An exposed leucine, flanked by acidic residues, marked the helical side of the binding site on the antitoxin HicB from Oerskovia. In the starting 66-residue minibinder, helix 2 covered this leucine, while helix 1 lay mainly across the neighbouring strands. All structures and binding changes came from a computational model assessing predicted interfaces, and none was measured.

Target: MSSTTYQAQVRRDGRWWFVYVPELDTAGQARTLSEARDVAQEVIGLYLDIEPETVSVELEIELPEAARELWTVAAEREAEARAAVAAAAAMRREAIRKMTHDGISQADSARALGISQQRVSQLIHS

Starting binder and first baseline: PPNFTPEDLEMLRIRLKLIRVLSAALAASIRRGDLSPRAERRRRRFVRVIGRSEGAVLRIYIRAMQ

Modelled complex:
């Protein structure tokens, strides 16, 4: 008999965390988020008439709307910054390739660009 | 009339169902009369979860009446 992993949706409800198991339409509440897994196991075990510790649960924690929006925007801004850094690195690689095509050594390219020769080599081979 | 949000109504649905279902299960467990330590632990869990759900219902009602 295979073990089923239940999904538990956890969201803030006043000073409590509401713990809802949609697969069984059952719920509990936790004082702290660290207790949420135990609460989910308790209510599932009670519903299925099995020992709570035998229940496998995966938590899905829902952030408050305002915090979720800020966290999402922050992640998007970070992704944009990473993309900009990658684009700059690509432009630097192309610049070095053009210098090489013109017969400029890696050593001279490093001196002209104000970076180490090791960095020039890394950019060429990336 | 109380100012229930849609979220309040869904939580009330879940909590009231849980109270009804677990109260019926608790009553059945009491009628069976099993006095084993496992059965007693299970009855205590029923009581605890029912009570917490009743408290949550009360909190929703009090907030909605303000």
């Amino acid at each position: 008999m295979s073990s089923t992993t239940y999904q538990a949706q956890v969201r803030r409800d006043g000073r409590w965390w509401f713990v809802y198991v949609p697969e069984l339409d059952t719920a509990g509440q936790a004082r702290t988020l660290s207790e949420a897994r135990d609460v989910a196991q308790e209510v599932i075990g009670l519903y299925l008439d099995i020992e709570p510790e035998t229940v496998s649960v995966e938590l899905e924690i829902e952030l408050p709307e305002a915090a979720r929006e800020l966290w999402t925007v922050a992640a998007e801004r970070e992704a944009e910054a990473r993309a900009a850094v990658a684009a700059a690195a690509a432009m630097r690689r192309e610049a070095i390739r053009k210098m090489t095509h013109d017969g400029i050594s890696q050593a001279d390219s490093a001196r002209a660009l104000g970076i180490s020769q090791q960095r020039v080599s890394q950019l060429i081979h990336s | 009339p109380p100012n229930f949000t849609p979220e309040d109504l869904e939580m009330l649905r879940i909590r009231l169902k849980l109270i009804r279902v677990l109260s019926a299960a608790l009553a059945a467990s009491i009628r069976r009369g099993d006095l084993s330590p496992r059965a007693e632990r299970r009855r205590r869990r029923f009581v605890r979860v029912i009570g917490r759900s009743e408290g949550a219902v009360l909190r929703i009602y009090i907030r909605a009446m303000q």

## Design 1: R15I+R42Q

With R15I+R42Q, the binder was predicted to bind far worse. Binder Arg15 had rested on target Phe18 and hydrogen-bonded to Gln29, while binder Arg42 had formed a salt bridge with target Asp49. The variant could not be placed reliably, and either change may have been responsible.

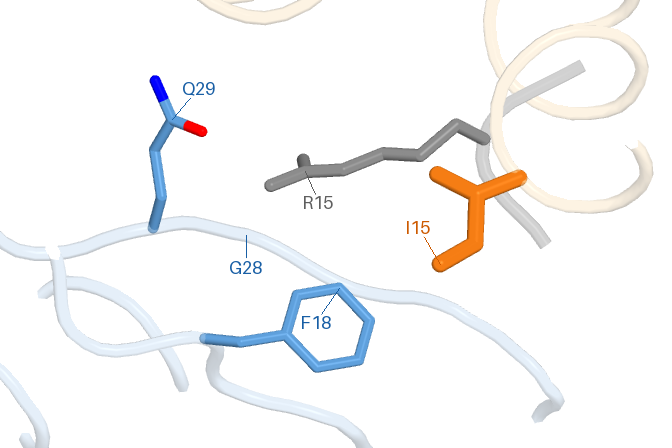
R15I overlaid on the baseline pose near target Phe18, Gly28 and Gln29, with the old side chain gray, the new one orange and target residues blue. Dashes in these pictures mark polar contacts in a single prediction; the discussion ignores those that don't recur across predictions.

## Design 2: F46K+R59V

For F46K+R59V, the modelled interface was far weaker, with no dependable binding position. Binder Phe46 had covered target Leu46, and binder Arg59 had engaged target Trp16 and Gln29. Placing a charge against leucine and removing arginine's reach were both plausible costs.

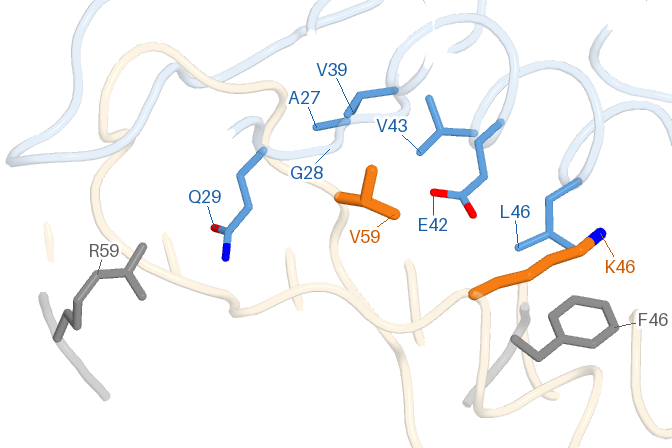
F46K+R59V overlaid on the baseline pose, with target Gln29, Glu42 and Leu46.

## Design 3: E7Q

E7Q left predicted affinity about unchanged and was not kept. Binder Glu7, on helix 1, had paired with target Arg11, whereas glutamine made no lasting contact. That salt bridge therefore appeared dispensable.

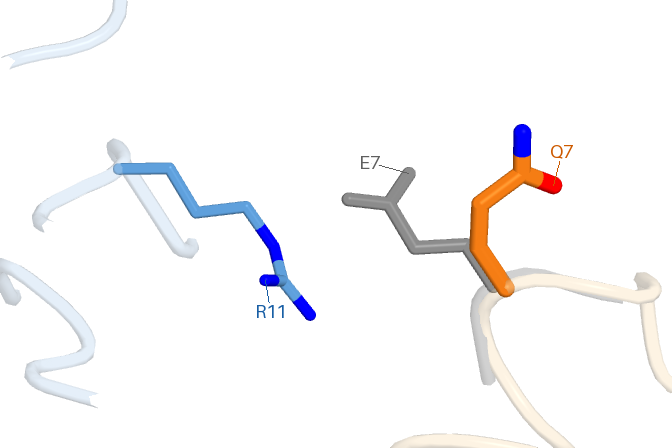
E7Q beside target Arg11.

## Design 4: R15F+R52K+L58E

The binder with R15F+R52K+L58E was a far stronger predicted hit and became the baseline. Phe15 gave up arginine's hydrogen bond to target Gln29 but lay against Phe18, Ala27 and Gly28, a strand surface whose small residues probably left room for a flat ring. Binder Lys52 replaced packing on target Gln29 with a backbone hydrogen bond and a salt bridge to Glu42. Binder position 58 remained out of steady contact. No change was isolated.

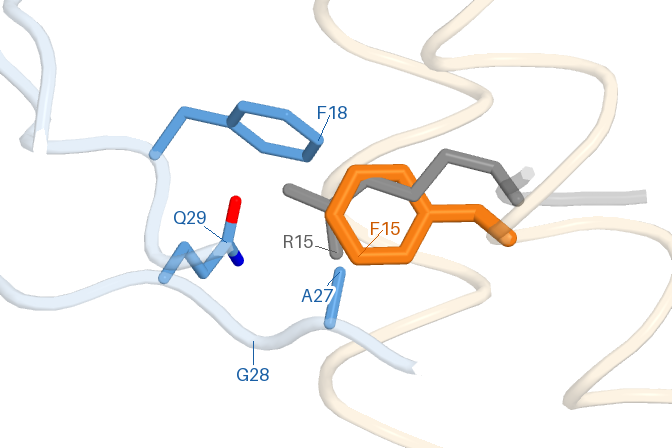
R15F with target Phe18, Ala27, Gly28 and Gln29.

## Design 5: I14V+R38V+K52L

The I14V+R38V+K52L mutant was expected to bind far less avidly than the baseline, and its placement was uncertain. Binder Ile14 had sat against target Tyr20, Thr26 and Ala27, while binder Arg38 and Lys52 had paired with target Asp49 and Glu42, respectively. Reduced packing, lost charge or both could have contributed.

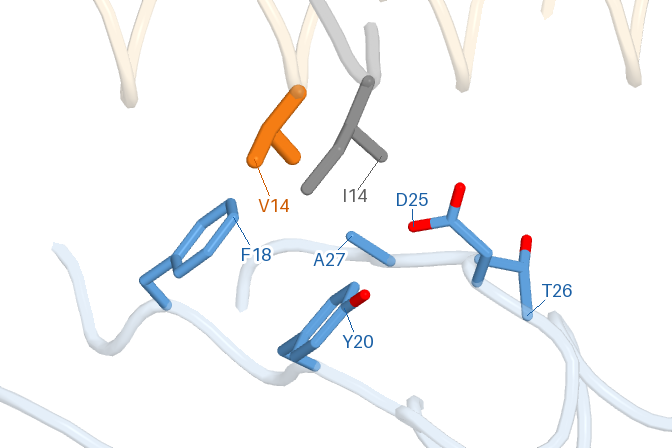
I14V with target Tyr20, Thr26 and Ala27.

## Design 6: I14F

With I14F alone, predicted binding was far worse, and no reliable complex emerged. Isoleucine had fitted against target Tyr20, Thr26 and Ala27, where the larger, rigid ring probably lacked room.

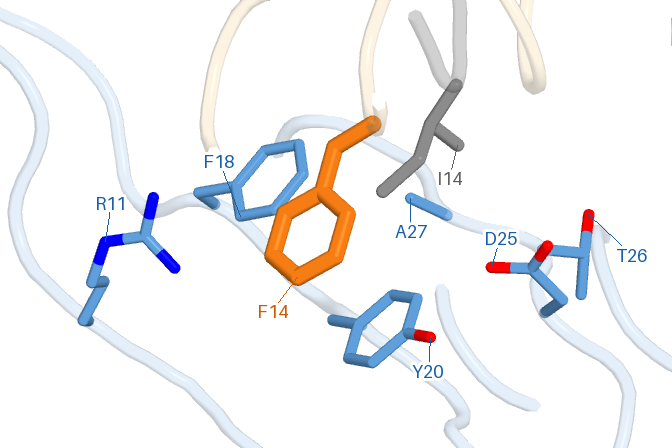
I14F with target Phe18, Tyr20, Thr26 and Ala27.

## Design 7: F46L

For F46L, the modelled interface bound better, and the change was carried forward. The binder's new leucine met target Leu46, as phenylalanine had, while binder Lys52 lost its salt bridge to target Glu42. The smaller side chain may have fitted more comfortably, but the contacts did not explain the gain.

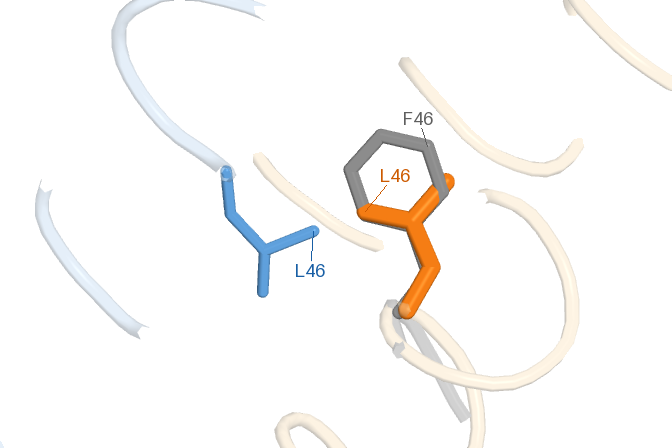
Binder change F46L beside target Leu46.

## Design 8: E7Y

E7Y sharply lowered predicted affinity and left the binding position unresolved. Binder Glu7 had lain against target Arg11. Since glutamine had been tolerated earlier, tyrosine's bulk was a likelier cause than the loss of charge.

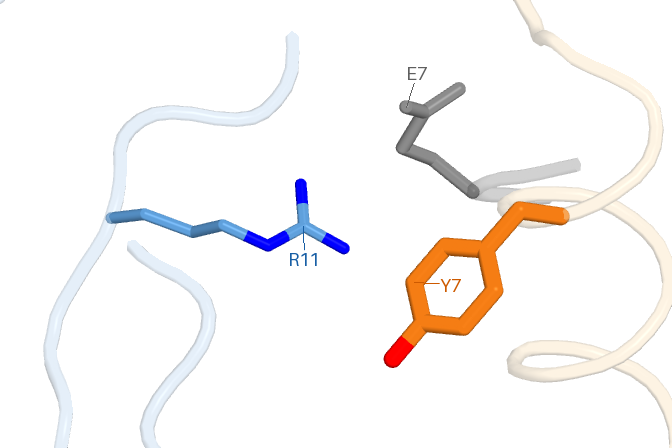
E7Y overlaid on the baseline pose near target Arg11.

## Design 9: K17R

The binder with K17R was computed to be comparable to the baseline and was not adopted. Arginine preserved lysine's salt bridge to target Asp25 and its hydrogen bond to that residue's backbone. An added hydrogen bond to target Tyr47 brought no evident benefit.

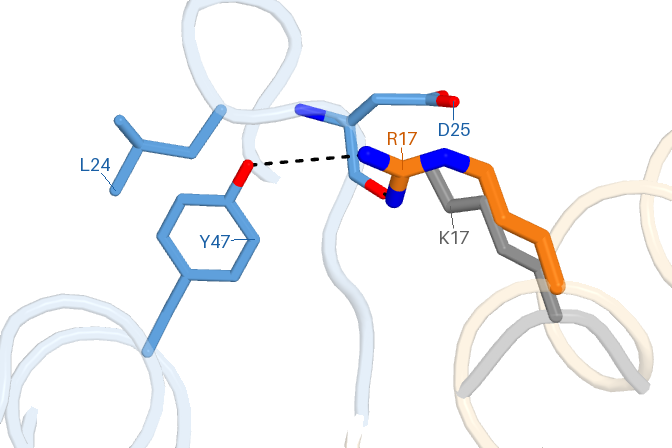
K17R with target Leu24, Asp25 and Tyr47.

## Design 10: R13K+L46V+A56M

The R13K+L46V+A56M mutant was expected to bind far less avidly, and could not be positioned with confidence. Binder Arg13 had paired with target Asp25, binder Leu46 had met target Leu46, and binder Ala56 had grazed target Gln29. Shorter reach at the first two positions or crowding by methionine may have been responsible.

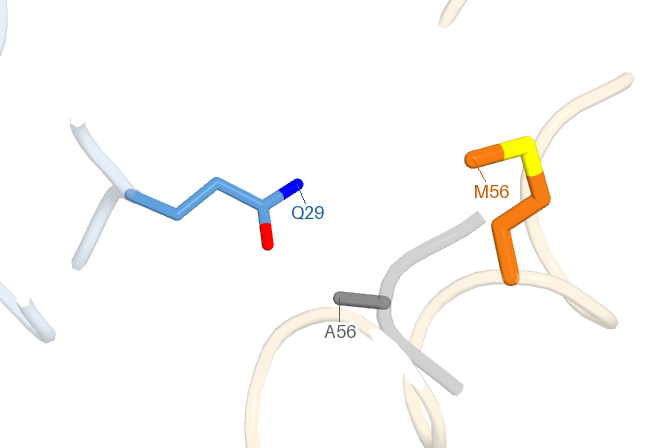
A56M overlaid on the baseline pose near target Gln29.

## Design 11: K17N

With K17N, the binder was predicted to bind about equally well, and the baseline stood. Asparagine lost lysine's bonds to target Asp25 and formed no steady replacement. Binder position 17 thus seemed permissive, perhaps because binder Arg13 also paired with that aspartate.

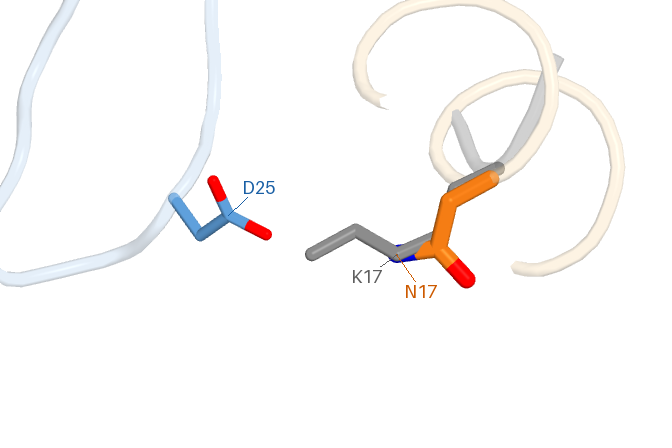
K17N beside target Asp25.

## Design 12: L18F+R41Q+R42L

For L18F+R41Q+R42L, computed binding was far worse and the complex uncertain. Binder Arg41 and Arg42 had formed salt bridges with target loop residues Glu51 and Asp49, and Arg42 had also bonded to the backbone of target Leu46. Binder Leu18 had only brushed target Thr26 and Ala27. Lost charge could not be separated from added bulk.

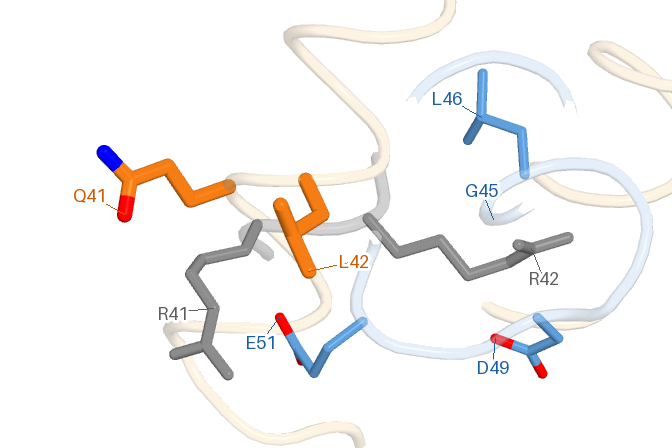
R41Q+R42L overlaid on the baseline pose near target Leu46, Asp49 and Glu51.

## Design 13: R38L

R38L alone greatly lowered predicted affinity, leaving no trustworthy placement. Binder Arg38 had donated a hydrogen bond to the backbone of target Asp49. Leucine's side chain offered neither a donor nor a positive charge, which probably made it a poor partner for this acidic loop.

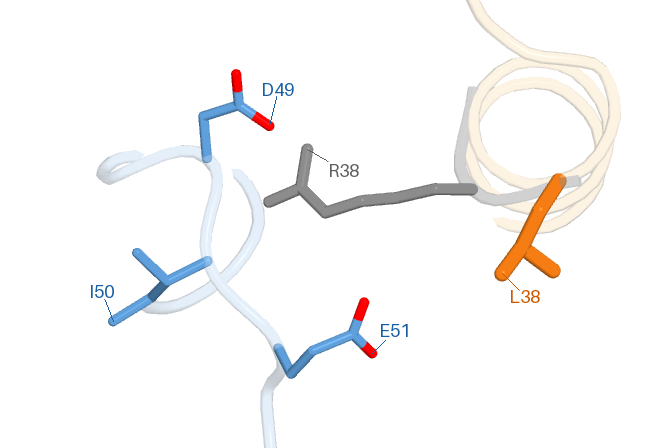
R38L overlaid on the baseline pose near target Asp49, Ile50 and Glu51.

## Design 14: L18A+K52S

The binder with L18A+K52S was a stronger predicted hit and became the baseline. Ala18 kept leucine's marginal contact with target Thr26 but not Ala27, and Ser52 retained the backbone hydrogen bond to target Gln29. Elsewhere, binder Val21 reached target Tyr47, and binder Arg59 paired with target Asp13. Binder Glu10 no longer sat near the like-charged target Asp25, although binder Lys17 lost its bond to that residue's backbone. Smaller side chains may have let the helices settle, but neither change was tested alone.

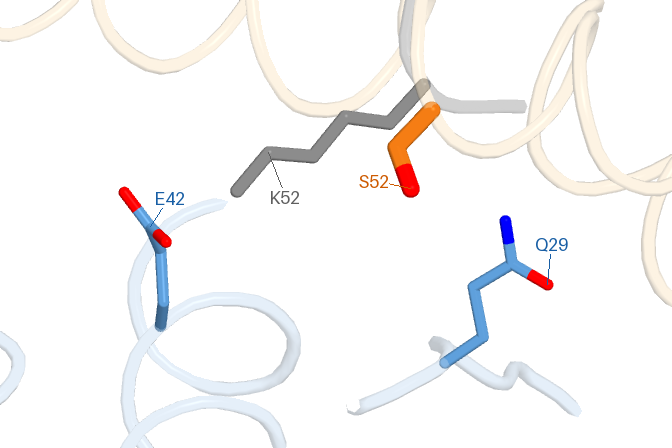
K52S with target Gln29 and Glu42.

## Design 15: R41M+R42L+R63Q

The R41M+R42L+R63Q mutant was expected to bind far less avidly, with no well-defined complex. The replaced arginines had formed salt bridges with target Glu51, Asp49 and Asp13, respectively. Removing charge near both ends of helix 2 plausibly weakened its attraction to this acidic surface.

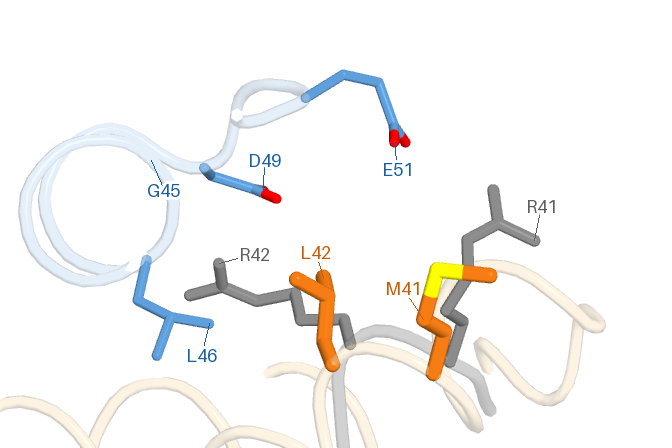
R41M+R42L overlaid on the baseline pose near target Leu46, Asp49 and Glu51.

## Design 16: R48Q

With R48Q, predicted binding was about the same, and the change was not kept. Glutamine lost arginine's salt bridge to target Glu42, but binder Arg45 gained one with that glutamate, possibly compensating.

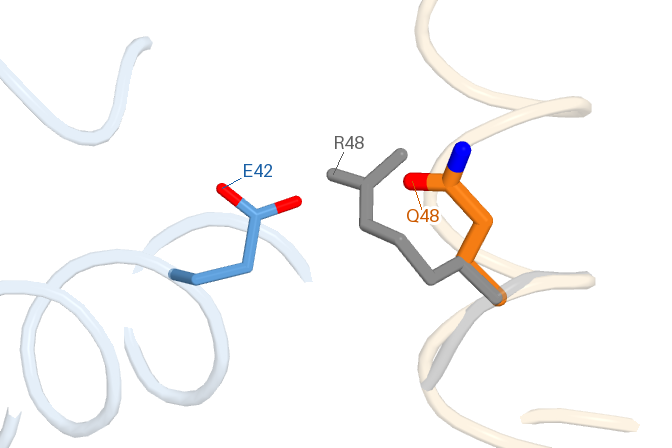
R48Q beside target Glu42.

## The best design and the target's preferences

Design 14 was the best, with far stronger predicted binding than the start and a confidently modelled interface. Relative to the starting binder, it carried R15F+L18A+F46L+R52S+L58E.

Final binder: PPNFTPEDLEMLRIFLKAIRVLSAALAASIRRGDLSPRAERRRRRLVRVIGSSEGAVERIYIRAMQ

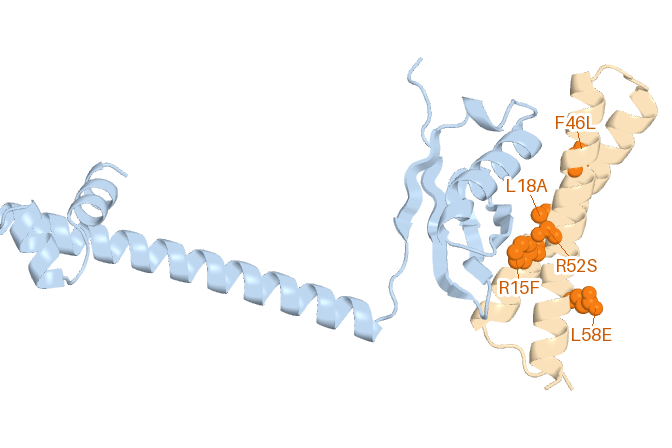
The final complex, with the target pale blue, the binder pale orange and side chains that differ from the start as orange spheres.

The predictions favored closely fitted hydrophobic side chains bordered by positive charge. On binder helix 1, Met11, Ile14 and Phe15 covered the target strands around Phe18, Tyr20 and Ala27. On helix 2, Leu46 and Val49 covered the target's exposed leucine, with leucine preferred over phenylalanine at binder position 46. The aromatic ring at 15 and the small residues at 18 and 52 were favored only as parts of combined changes.

Binder Arg38, Arg41, Arg42 and Arg45 engaged the target's acidic loop, with the clearest evidence for Arg38, while binder Arg13 paired with target Asp25 and binder Arg59 and Arg63 with target Asp13. Charges at binder positions 7, 17 and 48 were individually dispensable. The predictions disfavored aromatic bulk at 7 or 14, combinations placing lysine or valine at 46, and every design that removed positive charge facing the acidic loop.